Researcher: The target is a bacterial addiction module toxin of the HicA family: MPKLPALTAKELVRVLKRTGFQEDRQKGSHLILIHPTTKRRAVVPVHAGRTLKLPLLRTIIEKDMGITVAEFLRLLKRH

The starting binder is this nanobody: QVKLEESGGGLVQAGGSLRLSCAASGSLNSDFIVGWFRQAPGKEREFVADILFRFDGAYYADSVKGRFTIYRDNYKNTVYLQMNSLKPEDTAVYYCNAFNWRTGADYWGQGTQVTVSS

Structure prediction before any mutation:
Amino acid sequence: MPKLPALTAKELVRVLKRTGFQEDRQKGSHLILIHPTTKRRAVVPVHAGRTLKLPLLRTIIEKDMGITVAEFLRLLKRH
Amino acid sequence: QVKLEESGGGLVQAGGSLRLSCAASGSLNSDFIVGWFRQAPGKEREFVADILFRFDGAYYADSVKGRFTIYRDNYKNTVYLQMNSLKPEDTAVYYCNAFNWRTGADYWGQGTQVTVSS
């Protein structure tokens, strides 16, 4: 399995949008996104300049986005 | 369905401490963000602190970081806000909020008054 790099919330949100998620609302410290077709939701803690903890990042990729880490990394490398 | 009951507010001198409690009726599963907002007279409601239950991660507004601690009690279905080193600018009505980020369901308590005198 390829290793996940440290990502900021901004970098993760960029990939989420590329896969079709749209920003729904911000609630406190968290940005909520929804995929209009699949109805999947993702919750991303937003702290400027900080990276996401790797276990949380993996959970968002695998459970919220419903893709493998390998698929996510291919999407991340696309600008 | 979730109902929230805040308690623990009151009058305290600057430098003092209070602990707010938010007891929930109904189950708060891992899809919830639970936390505290506050509103001072003539100001908009502002974020104070919250917990993402999925990860048990606590997050704070800059104005309270280092002085306030949010935590949950897994057995009592309750979220607490420990407020230390209180300042007059912390005076506000504090509202508990439970938001289900998966469904969009949004629950608010009625608020508890915190007054910090100099």

Modeller: All structures and binding outcomes here are computed, and none is measured.

Researcher: Numbering each chain sequentially, what do the binder substitutions D50E, F55Y, Y59Q and R102M do in the first trial?

Modeller: They make a far poorer predicted binder. In the starting nanobody, Asp50 in CDR2 hydrogen-bonds to the backbone of target Ser29, and Tyr59 lies against the target's Ser29, His30, Pro45 and His47. Binder Phe55 touches target Lys53 and Pro55, while binder Arg102 makes a backbone hydrogen bond with target Arg41. The variant has no reliable pose, so I can only infer that a longer acid or a lost ring spoils the fit. The start remains the running best.

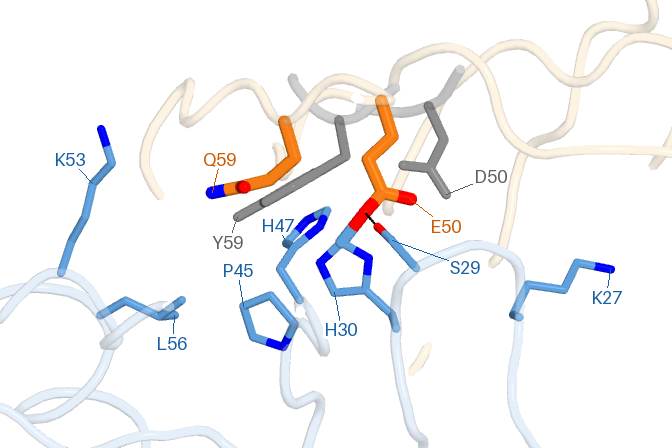
Y59Q and D50E are shown near target Ser29, His30, Pro45 and His47, with old side chains gray, new ones orange and target residues blue. The close-ups each come from a single predicted structure, whose polar contacts are dashed; the discussion ignores those that don't recur across predictions.

Researcher: What about L52F, Y59V, W101R and G104Q?

Modeller: Predicted affinity is much lower, and the binder's placement is uncertain. Its original Trp101, in CDR3, covers target Ile32, Arg41, Ala42 and Val43. Arginine would replace that broad ring with a positive charge close to Arg41. That could be costly, but the other substitutions may contribute too.

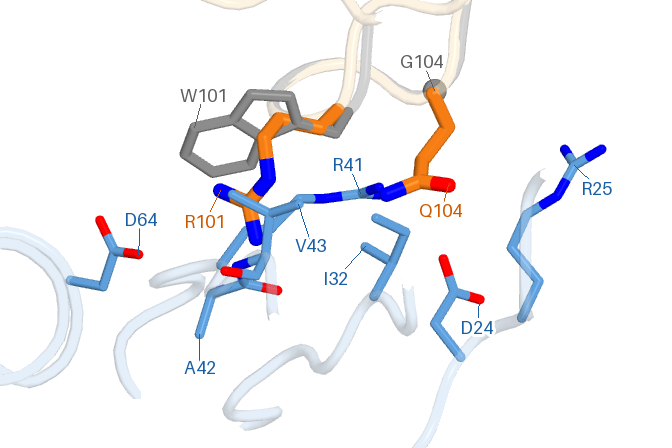
W101R and G104Q are overlaid on the earlier pose beside target Ile32, Arg41, Ala42 and Val43.

Researcher: How does the trial with L52E, Y59V, N97R and T103V go?

Modeller: It comes out far behind in the prediction, without a dependable pose. Binder Leu52 normally rests on target His30 and Val43, and binder Asn97 hydrogen-bonds to target Lys27. Glutamate might bury a charge at the first site, and arginine would face a like charge at the second. Neither effect is isolated.

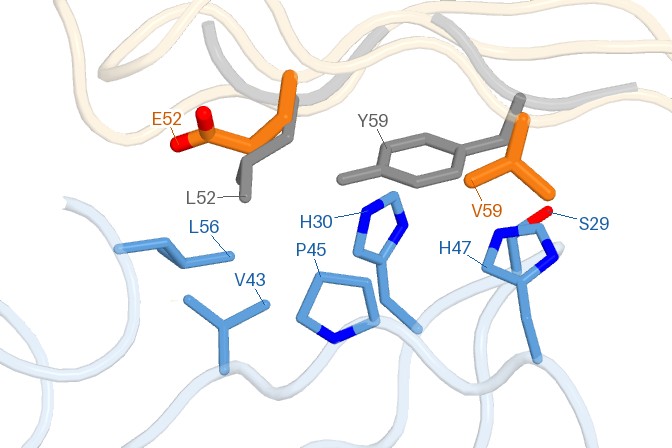
Y59V and L52E are placed on the earlier pose near target His30, Val43, Pro45 and His47.

Researcher: And D50H with D106Y?

Modeller: Computed binding goes down sharply. The binder gives up Asp50, which bonds to target Ser29, and Asp106, which forms salt bridges with target Arg25 and Lys27. No trustworthy complex emerges, but removing acids beside this basic stretch of the target is a plausible cause.

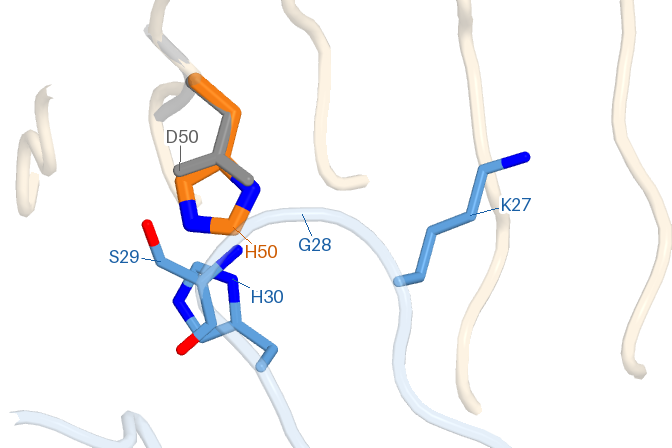
D50H is overlaid on the earlier pose with target Lys27, Gly28, Ser29 and His30.

Researcher: What happens with R54T and W101Y?

Modeller: That pair gives a better predicted binder and becomes the running best. Binder Tyr101 keeps an aromatic ring against target Arg41, Ala42 and Val43, and adds a hydrogen bond to target Asp64. Binder Arg54 had a salt bridge to that same acid, whereas Thr54 makes no lasting contact. In CDR1, Ser30 gains a hydrogen bond and Asp31 a salt bridge, both to target Lys63.

There are apparent costs: binder Leu52 loses its packing, and binder Arg102 loses its backbone bond and sits near the positive Lys63. Tyrosine may suit this site by combining a ring with a polar tip, though the gain belongs to the pair.

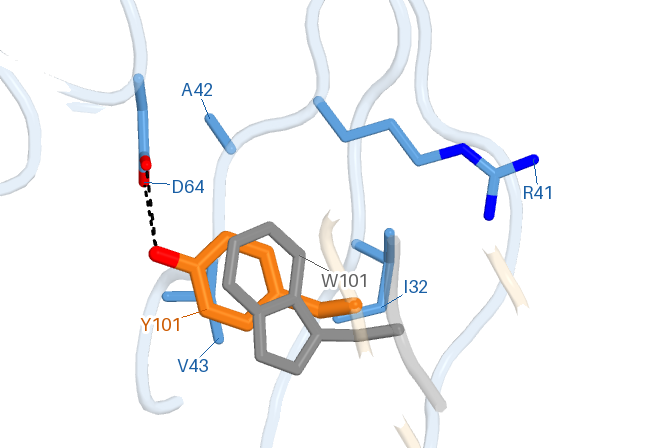
W101Y is shown among target Ile32, Arg41, Ala42, Val43 and Asp64.

Researcher: On that background, what do F55D, F99Y, R102G and G104N do?

Modeller: Predicted affinity is higher, and all four carry forward. Binder Phe55 had been lying on target Pro55, Leu56 and Thr59; Asp55 keeps the Leu56 contact and forms a salt bridge with target Lys53. Binder Tyr99 still touches target Lys27 and Ile32, though no longer Arg25. Glycine at 102 removes the like charge near target Lys63, along with a salt bridge to target Asp64, and binder Asn104 settles against target Arg41.

Elsewhere in the binder, Thr54 reaches target Thr59, while Tyr101 gains contact with Ile32 and a hydrogen bond to Lys63 as Ser30 loses its own. Better charge matching with a basic surface may explain the result, but no single substitution can take the credit.

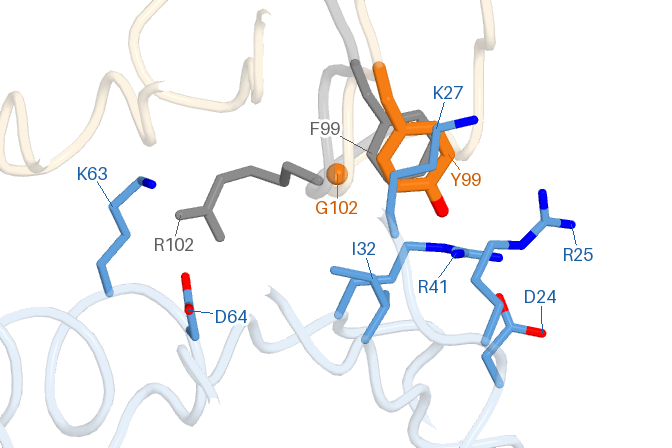
F99Y and R102G are shown with target Lys27, Ile32, Arg41, Lys63 and Asp64.

Researcher: What does Y101N do alone?

Modeller: It falls far behind the running best in the prediction. Binder Tyr101 spans target Ile32, Arg41, Ala42, Val43 and Asp64, and hydrogen-bonds to Lys63 and Asp64. Asparagine manages only contact with Val43 and a backbone hydrogen bond with Arg41. A small polar side chain apparently cannot match the ring's surface and reach.

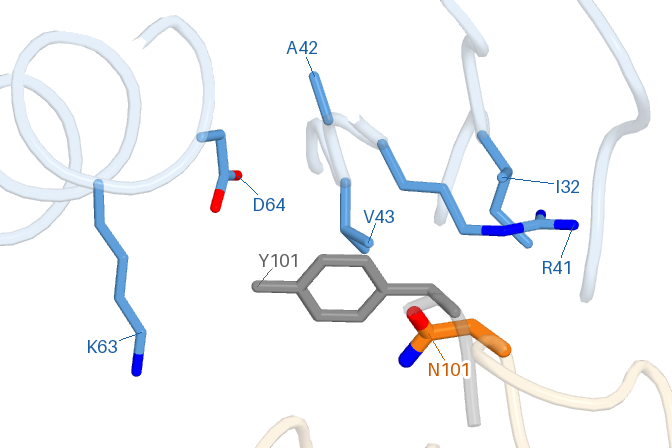
Y101N is shown beside target Ile32, Arg41, Val43, Lys63 and Asp64.

Researcher: How about D50S, L52F, T54N and Y101I?

Modeller: This is a much poorer predicted binder, with no settled pose. In the running best, Asp50 bonds to both Ser29 and His30 of the target, and Leu52 fits against target His30, Val43 and Leu56. Serine may be too short and phenylalanine too bulky, while isoleucine at 101 lacks both ring and hydroxyl. Their effects cannot be separated.

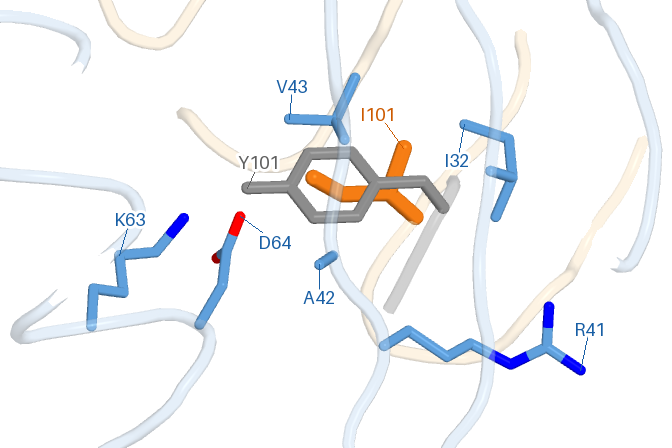
Y101I is placed on the earlier pose among target Ile32, Arg41, Val43 and Asp64.

Researcher: And the trial combining S30D, D50N, Y59S and D106W?

Modeller: Computed binding drops steeply, and the variant cannot be placed with confidence. The binder loses Asp50's charge, Tyr59's ring and Asp106's salt bridge to target Lys27. Any of these could matter, perhaps more than replacing binder Ser30, which only grazes target Lys63.

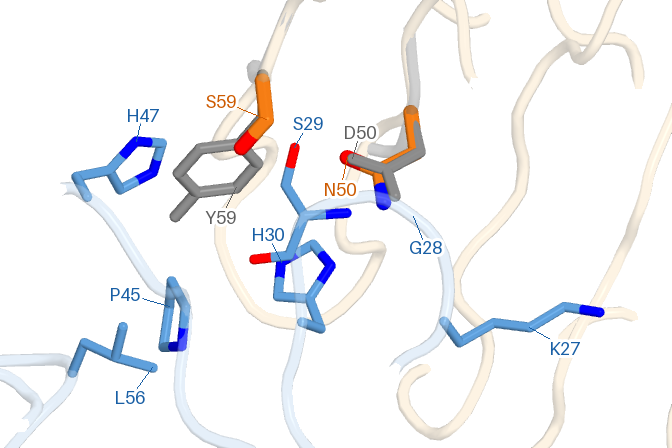
Y59S and D50N are overlaid on the earlier pose near target Ser29, His30, Pro45 and His47.

Researcher: What is the effect of Y99V by itself?

Modeller: Predicted affinity is far lower. Binder Tyr99 lies across target Lys27 and Ile32, but valine reaches only Lys27. Binder Phe37 picks up contact with Lys27, and binder Asp106 regains its salt bridge to target Arg25, without making up the difference. I infer that the ring's reach to the hydrophobic Ile32 matters.

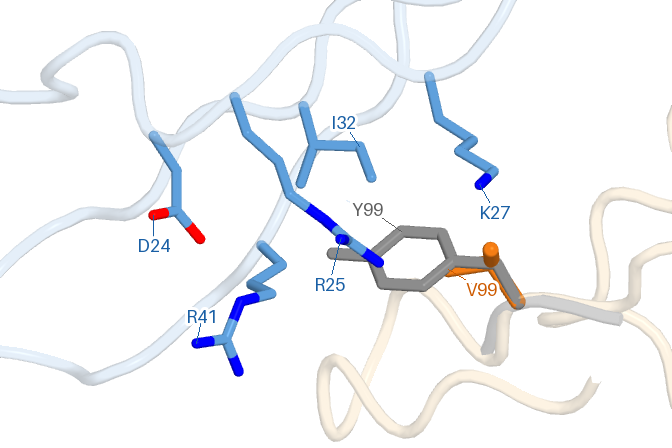
Y99V is shown with target Arg25, Lys27, Ile32 and Arg41.

Researcher: What comes of D55W, Y59T, Y101E and N104S?

Modeller: They come out well behind in the prediction, a large loss with no reliable pose. Tryptophan cannot keep binder Asp55's salt bridge to target Lys53, and the rings at 59 and 101 both disappear. Glutamate at 101 might also be repelled by target Asp64.

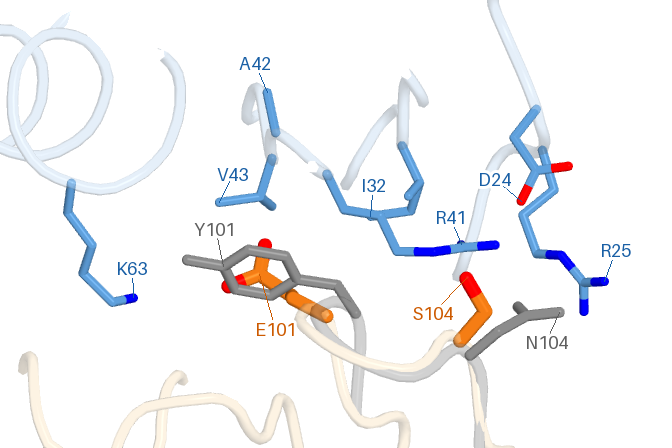
Y101E and N104S are placed on the earlier pose beside target Ile32, Arg41, Val43 and Lys63.

Researcher: And D50Y as a single substitution?

Modeller: It makes a far poorer predicted binder, and is enough on its own to leave the pose uncertain. Binder Asp50 offers a compact hydrogen-bond acceptor to the target's Ser29 backbone and to His30. Tyrosine probably cannot reproduce that geometry and may crowd the target's loop.

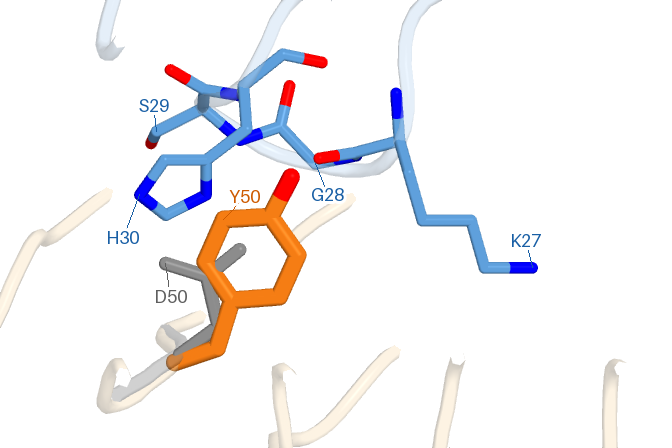
D50Y is overlaid on the earlier pose with target Lys27, Gly28, Ser29 and His30.

Researcher: How does N104W fare?

Modeller: Computed binding goes down a long way. Binder Asn104 touches target Arg41, and tryptophan extends that to target Arg25 and Ile32. Binder Tyr99 and Gly102 even gain hydrogen bonds, although Tyr101 loses contact with target Ala42. These contacts do not explain so large a drop; touching more of the target is no guarantee of improvement.

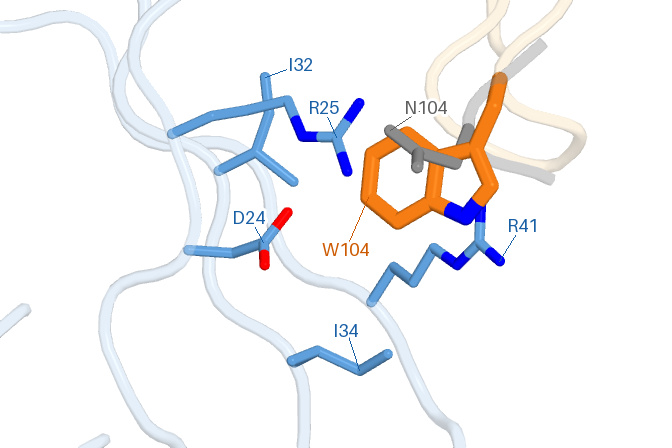
N104W is shown near target Arg25, Ile32, Ile34 and Arg41.

Researcher: What about G57S?

Modeller: It comes out ahead in the prediction and joins the running best. Binder Gly57 only brushes target Lys53, and serine has no consistent target contact, so the contacts offer no explanation. Replacing a flexible glycine might steady CDR2, but that is conjecture.

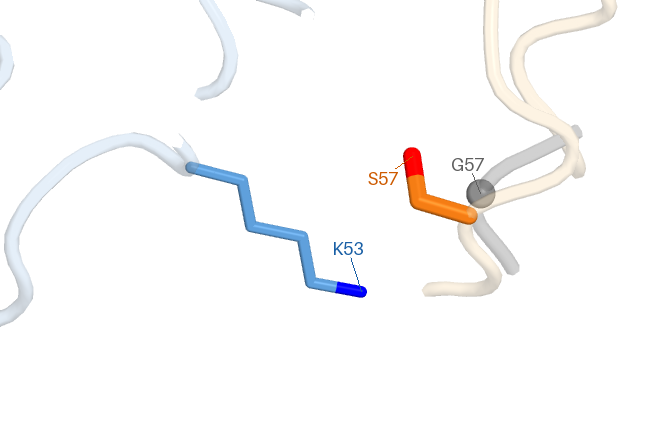
G57S is shown with target Lys53.

Researcher: From there, what do S57V, Y59R, Y99L and D106P give?

Modeller: Much lower predicted affinity, with no convincing pose. Binder Tyr99 now rests on target Arg25, Lys27 and Ile32 and hydrogen-bonds to Arg41, a bond leucine's side chain cannot make. Losing Tyr59's ring and Asp106's charge could also hurt, and proline may distort CDR3.

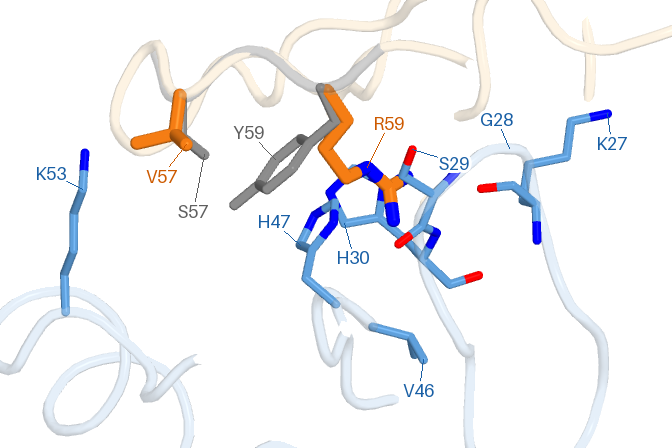
Y59R and S57V are placed on the earlier pose near target Ser29, His30, His47 and Lys53.

Researcher: And Y59N, Y101L, N104K and D106E?

Modeller: The result is a far poorer predicted binder whose placement is unresolved. Glutamate preserves the charge at 106, but the binder loses two well-packed tyrosines. Lysine would also put a positive charge where binder Asn104 now hydrogen-bonds to target Arg41. Which matters most is unclear.

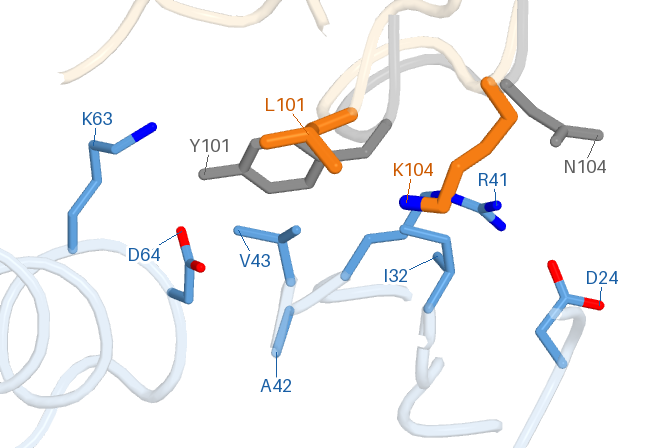
Y101L and N104K are overlaid on the earlier pose with target Ile32, Arg41, Lys63 and Asp64.

Researcher: Which design is best overall?

Modeller: The one carrying R54T, F55D, G57S, F99Y, W101Y, R102G and G104N. Its predicted affinity is far higher than the starting design's, and its interface is modelled with confidence.

Its sequence is: QVKLEESGGGLVQAGGSLRLSCAASGSLNSDFIVGWFRQAPGKEREFVADILFTDDSAYYADSVKGRFTIYRDNYKNTVYLQMNSLKPEDTAVYYCNAYNYGTNADYWGQGTQVTVSS

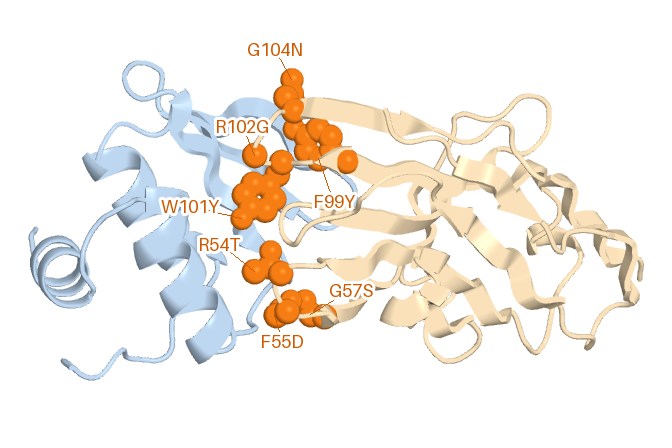
The whole final complex shows the target in pale blue and the binder in pale orange, with side chains that differ from the start as orange spheres.

Researcher: So what does this target want from a binder?

Modeller: The predictions favor tyrosines at binder positions 99 and 101, laying rings across the target's strands around Ile32 and hydrogen-bonding to nearby charged residues. They also favor a short acid, Asp50, against target Ser29 and His30. Single substitutions support all three positions. Binder Tyr59, by target Pro45 and His47, Leu52, by target Val43, and Asp106, paired with target Lys27, look worth keeping, though they change only alongside other residues.

Around that core, the favored binder has Asp31 facing target Lys63, and small or polar residues in Thr54, Asp55, Ser57, Gly102 and Asn104. The predictions argue against shrinking the rings at 99 and 101, against bulky aromatics at 50 or 104 and, more tentatively, against adding positive charge beside the target's Lys27, Arg41 or Lys63.